Target, a LuxR-family regulatory protein from Streptomyces: MRLVAEGDSLLFPAAVRRLAAGRGNESARRVLERAALTGREREVLRLMAGGLSNAEIAGRLVLGGETVKSHVSSVLAKLGARDRTQAVITAYESGFITPG

Starting binder, a nanobody (VHH): EVQLVESGGGVVQPGRSLRLSCAASGFPISDTDMHWVRQAPGKGLEWIGYIDTEEFTQYNPSLKSLVTISRDDSTNTLYLQMNSLRAEDTAIYYCAKPDNDDTPPGDIGGLGYWGKGTLVTVSS

Folding the sequences together gives this model.
């Protein structure tokens, strides 16, 4: 009898090693590439992935709150992300953010 | 004043490699996206790729396996490494930077600062 644990073992270690090495999956890489994020939008995505709130992003980039909300909305739309969490996951999986 | 000066062009045999340099002055090269663009004789401009402020790179899919963009912040210099050169890679090669942070990748129209270019001729 082959145990499900062997399949689980193969899935978990490979995924962890890929993220730890800073390599994302190719599907997420293509999502990021097709999104064509501007320089400003990439800055915003990096700060989102760093855990900053919109207010903190506005302070860091010296932007108005409405402007940051607009950039966040644009990043979500361009990445096809339903929320901030999905956008951050895509940023890590694509290799755009390297855990270091 | 922003200045970009490309160098390293010349005549090279097919199959060889070549590294182009872009010396930047008037700004830290690490503060902006930096792009490479080329123009083959009688053709339009073709975007090659960019390197961003955090060294994330993205390339034209048709050239992705042939080119690598890097930079050296200590010398304020951008590089384009080209491998396995072919006759169709004959072109004037330009480095460029965007007017502002709102330029999407691959949008050549948003690149407001350009060098004069360096000619690469791939010939037997």
């Amino acid at each position: 009898m082959r145990l499900v644990a062997e399949g689980d073992s193969l899935l978990f270690p490979a995924a962890v090693r890929r993220l730890a090495a800073g390599r994302g999956n190719e599907s997420a890489r293509r999502v990021l590439e097709r999104a064509a994020l501007t320089g400003r939008e990439r800055e915003v995505l990096r700060l989102m992935a760093g855990g900053l709130s919109n207010a903190e992003i506005a302070g860091r980039l010296v932007l108005g709150g409405e402007t940051v909300k607009s950039h966040v909305s644009s990043v979500l739309a361009k990445l096809g992300a339903r929320d901030r969490t999905q956008a951050v996951i895509t940023a890590y999986e694509s290799g755009f953010i390297t855990p270091g | 004043e922003v200045q970009l000066v490309e160098s390293g062009g010349g005549v090279v045999q097919p199959g060889r490699s070549l590294r182009l340099s872009c010396a930047a002055s008037g700004f830290p090269i690490s503060d902006t996206d930096m792009h490479w663009v080329r123009q083959a004789p009688g053709k339009g401009l073709e975007w090659i790729g960019y390197i961003d402020t955090e060294e994330f790179t993205q390339y034209n899919p048709s050239l992705k396996s042939l080119v690598t963009i890097s930079r050296d912040d200590s010398t304020n210099t951008l590089y384009l490494q080209m491998n396995s050169l072919r006759a169709e890679d004959t072109a004037i090669y330009y480095c460029a930077k965007p007017d502002n942070d709102d330029t999407p990748p691959g949008d050549i129209g948003g690149l407001g600062y350009w060098g004069k270019g360096t000619l690469v001729t791939v010939s037997s």

The site was largely helical. It combined the target's basic R40, R42 and R46, a hydrophobic patch at L32 and F96 bordered by R29 and E33, and a loop from A36 to T38. Residues are numbered sequentially along each chain, not by an antibody scheme.

In the starting binder, D33 of CDR1 and Y50 and D52 of CDR2 engaged target R42, while F56 covered the hydrophobic patch. CDR3 lay along target residues A36 to R40. All structures and outcomes here were computed rather than measured, and real binding may differ.

## Mutant 1: E54W

E54W in CDR2 was predicted to strengthen binding and became the working design. Both side chains rested against target R46, with which the glutamate had formed no salt bridge. An indole can stack against arginine, which may have helped, although the contact partner was unchanged.

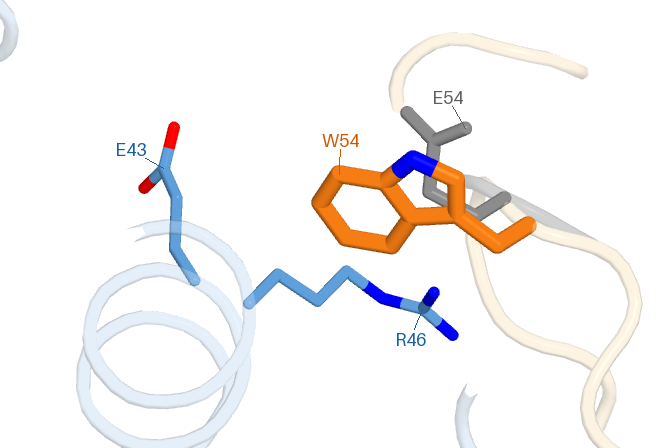
E54W near target E43 and R46, with the old side chain gray, the new one orange and target residues blue. In every panel, a dashed line is a polar contact in that particular model; the description keeps to bonds found in a majority of the models.

## Mutant 2: T103V

T103V in CDR3 outperformed the working design in silico and was kept. Threonine and valine both only grazed target T38 and G39. The replacement exchanged a hydroxyl for a methyl group at similar size, but the contacts did not explain the gain.

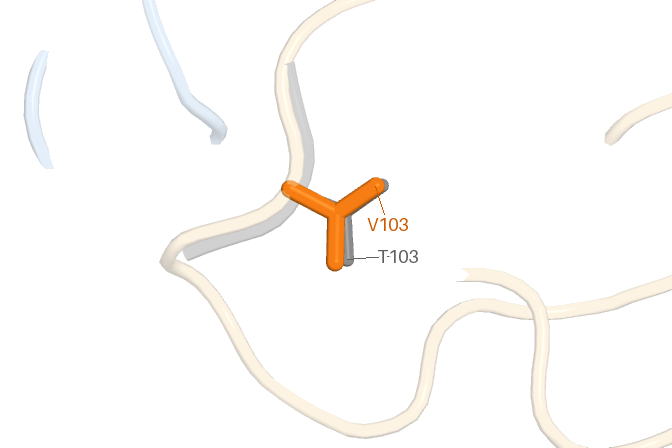
T103V, with no target residue near enough to be drawn.

## Mutant 3: D33S and F56L

Together, D33S in CDR1 and F56L in CDR2 gave a far poorer predicted binder and were discarded. Binder D33 had formed a salt bridge with target R42, and F56 had lain against target R29, L32 and F96. The mutant could not be placed reliably on the target, so its contacts were unknown. Losing the charge, the aromatic ring or both could have been responsible.

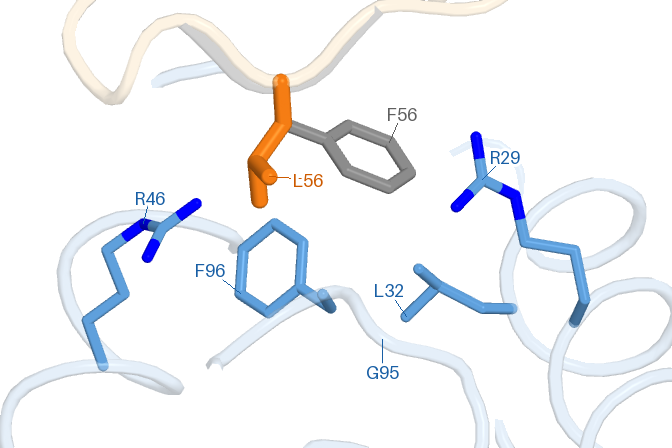
F56L laid onto the earlier design's pose, with target R29, L32, R46, G95 and F96.

## Mutant 4: F56W

F56W was predicted to stabilize the complex and was carried forward. Tryptophan preserved the packing against target R29, L32 and F96 and also reached G95. Its larger ring system probably covered more of this mostly nonpolar surface.

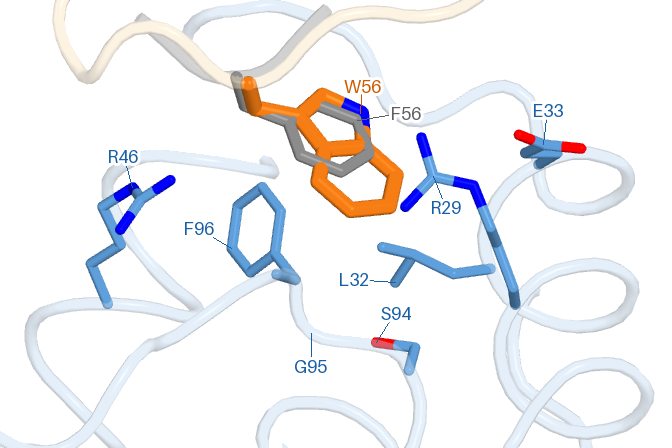
F56W among target R29, L32, E33, R46, S94, G95 and F96.

## Mutant 5: Q58H

With Q58H in CDR2, the nanobody was predicted to bind worse, so glutamine stayed. Histidine still lay against target E33 but lost the hydrogen bond to its backbone. The rigid ring presumably could not place a donor where the flexible amide had.

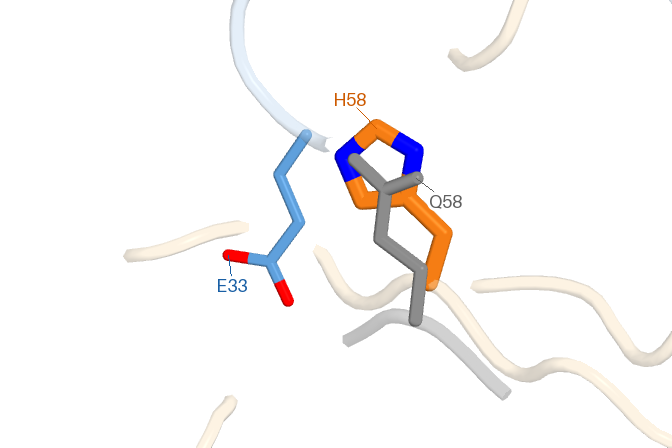
Q58H beside target E33.

## Mutant 6: G112D

G112D in CDR3 underperformed in silico and was dropped. Neither residue touched the target consistently, and binder D101 even gained packing against target G39, so the contacts did not account for the result. Glycine may have allowed a loop shape that suited aspartate less well.

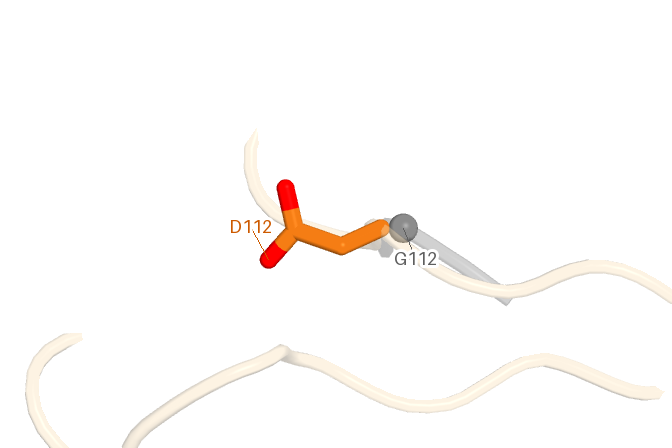
G112D, with no target residue within drawing range.

## Mutant 7: W56Y

W56Y was predicted to weaken binding and was not adopted. Tyrosine maintained contact with target L32 and F96 but no longer reached R29 or G95. A single ring, even with a hydroxyl, appeared too small to span the patch.

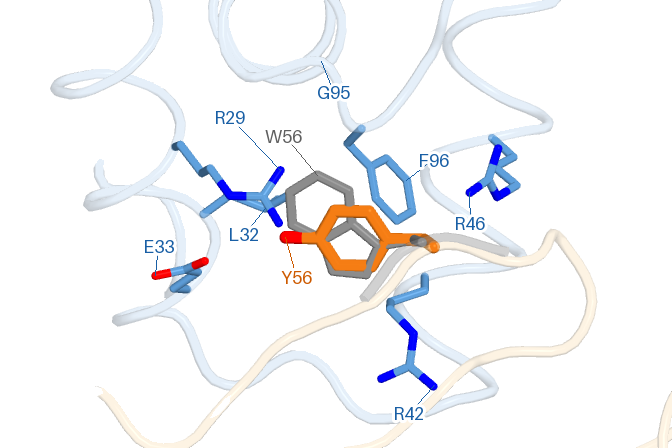
W56Y with target R29, L32, E33, R42, R46, G95 and F96.

## Mutant 8: W54Q and L111F

Combining W54Q in CDR2 with L111F in CDR3 produced a better predicted binder, and both entered the working design. Glutamine leaned on target R46 as tryptophan had, while neither residue at binder position 111 made lasting contact with the target. The contacts offered no explanation, and neither replacement could be credited alone. An aromatic residue at 54 was evidently dispensable in this combination.

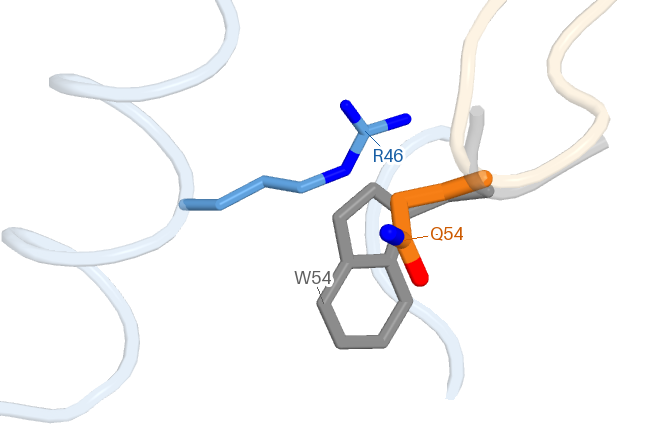
W54Q next to target R46.

## Mutant 9: V103I

V103I left predicted binding about the same, and valine was retained. Like valine, isoleucine only brushed target T38 and G39, so its extra carbon found no new partner.

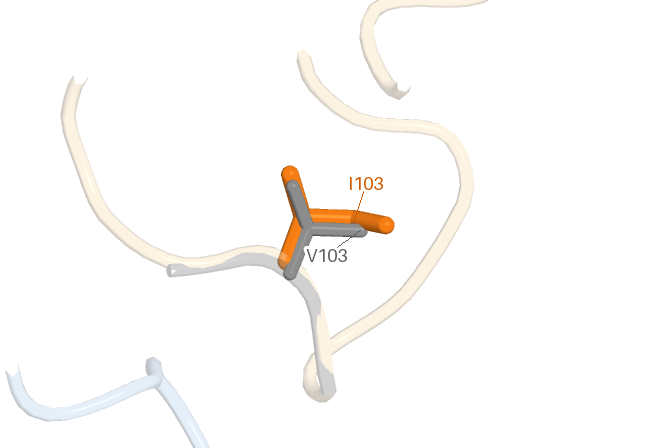
V103I, with no target residue close enough to show.

## Mutant 10: W56F

The reversion W56F was predicted to destabilize the complex and was rejected. Phenylalanine held on to target L32 and F96 but lost R29 and G95. Hydrogen bonds also disappeared between the binder's T57 backbone and target R29, and between binder Q58 and the target's E33 backbone. Binder K64 no longer sat near the like-charged target R29, but any relief was insufficient. Tryptophan thus seemed to help seat its CDR2 neighbours as well.

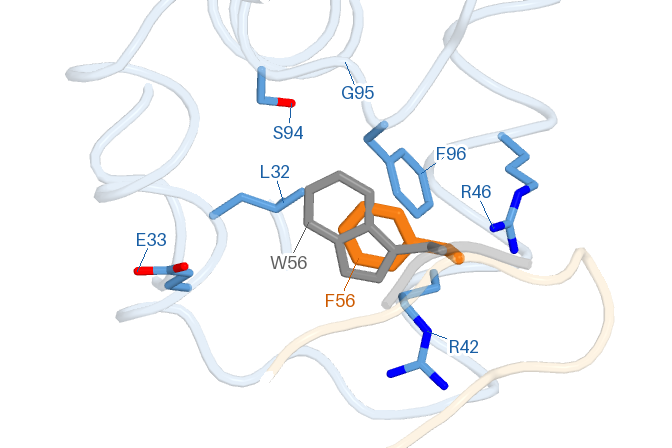
W56F with target L32, E33, R42, R46, S94, G95 and F96.

## Mutant 11: P104D

P104D in CDR3 made a poorer predicted binder and was set aside. Proline had packed against target T38, whereas aspartate only skimmed target A36, T38 and K78. The carboxylate formed no salt bridge with that lysine, which probably left the lost packing uncompensated.

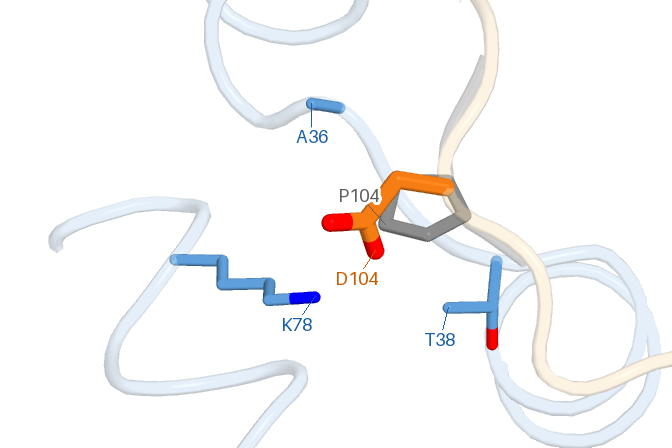
P104D near target A36, T38 and K78.

## Mutant 12: P105Y

P105Y in CDR3 was predicted to weaken binding greatly, and proline remained. Tyrosine preserved the contact with target A36 and added a hydrogen bond to the backbone of target E33, so the contacts alone did not explain the loss. The loop may have depended on proline's restricted backbone, or accommodated the bulky ring poorly.

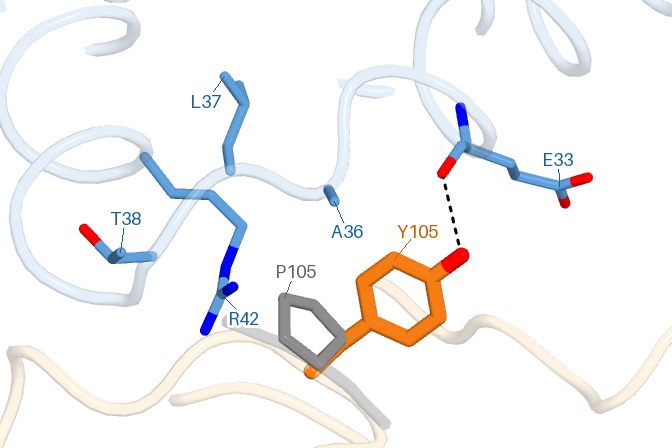
P105Y with target E33, A36, L37, T38 and R42.

## Mutant 13: D101S

D101S in CDR3 made little difference in silico and was not taken forward. Serine kept the backbone-to-backbone hydrogen bonds with target G39 and R40 and the packing against R40. It lost the salt bridge to R40 and a backbone hydrogen bond to target T38, but also removed a negative charge from beside target E43. These effects may have cancelled, or the backbone pairing may have mattered more than the side chain.

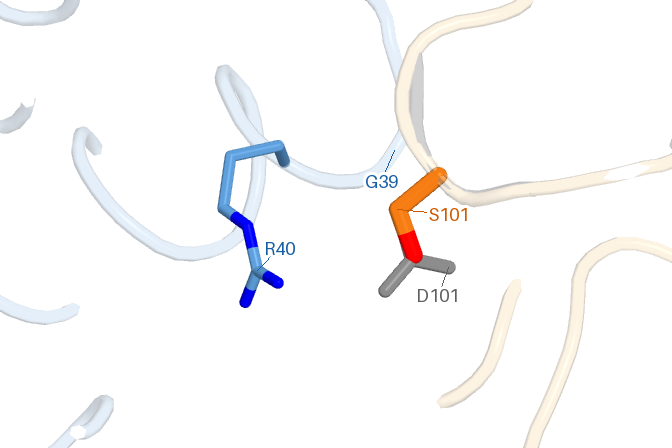
D101S beside target G39 and R40.

## Mutant 14: W56F and V103T

The double reversion W56F and V103T was predicted to bind far worse and was discarded. Binder position 56 again lost target R29 and G95, and the hydrogen bonds made by binder T57 and Q58 again disappeared. Position 103 stayed in marginal contact with target T38 and G39. The penalty exceeded that of W56F alone, supporting a contribution from valine that the contacts did not reveal.

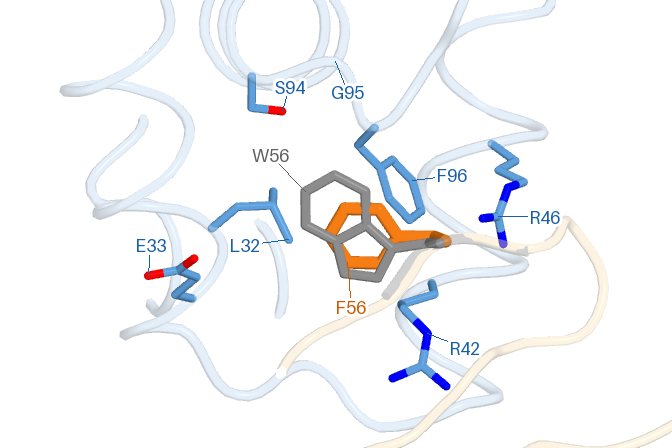
W56F in the double mutant, with target L32, E33, R42, R46, S94, G95 and F96.

## Mutant 15: P104S

Predicted binding was essentially unchanged by P104S, and the working design kept proline. Serine gave up the packing against target T38 but formed a hydrogen bond to the backbone of target A36, apparently an even exchange.

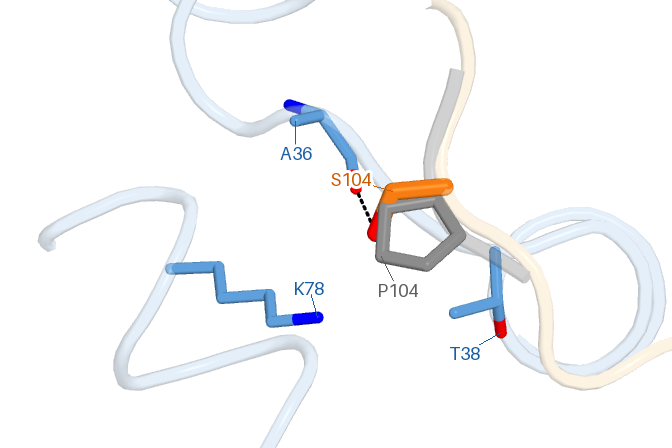
P104S near target A36, T38 and K78.

## Mutant 16: P104L

P104L underperformed in silico and was not kept. Leucine rested against target T38 just as proline had, so that contact was not enough. Taken with the aspartate and serine results, this suggested that the position suited a small, uncharged residue.

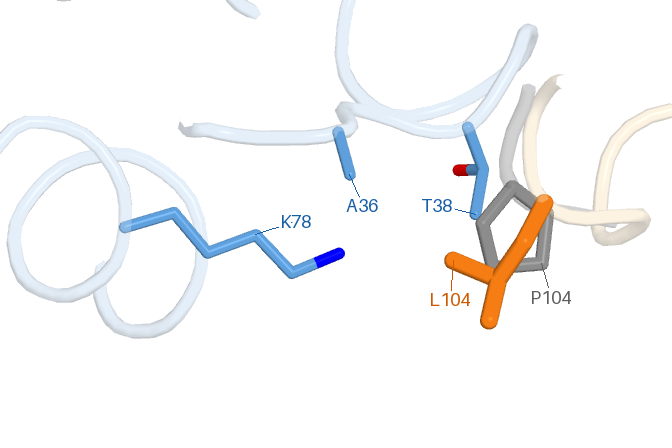
P104L alongside target A36, T38 and K78.

## The final design and the target's preferences

The best design was mutant 8, which differed from the start by E54Q, F56W, T103V and L111F. It was predicted to bind far better than the starting nanobody, and its interface was modelled with confidence.

Final sequence: EVQLVESGGGVVQPGRSLRLSCAASGFPISDTDMHWVRQAPGKGLEWIGYIDTQEWTQYNPSLKSLVTISRDDSTNTLYLQMNSLRAEDTAIYYCAKPDNDDVPPGDIGGFGYWGKGTLVTVSS

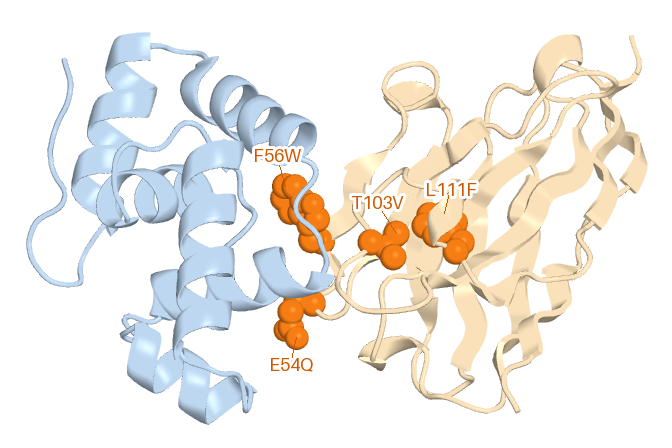
The final complex, with the target pale blue, the binder pale orange and side chains that differ from the start as orange spheres.

The predictions favored a large aromatic side chain at binder position 56, where tryptophan spanned target R29, L32, G95 and F96 and outperformed phenylalanine and tyrosine. Nearby, they favored glutamine over histidine at 58, bonded to the backbone of target E33, whose side chain paired with framework K64. Binder D33, Y50 and D52 met target R42 with two carboxylates and a hydrogen-bonding ring, and D52 also bridged to target R46, although none of the three was varied alone. Position 54 packed against R46 without needing a negative charge.

In CDR3, the predictions favored backbone pairing of position 101 with target G39 and R40, which aspartate and serine both supported. They also favored valine or isoleucine at 103, proline or serine at 104, and proline at 105 against target A36. The changes to avoid, by these predictions, were a smaller ring at 56, aspartate or leucine at 104, tyrosine at 105, aspartate in place of G112, and the joint loss of the acid at 33 and the aromatic ring at 56.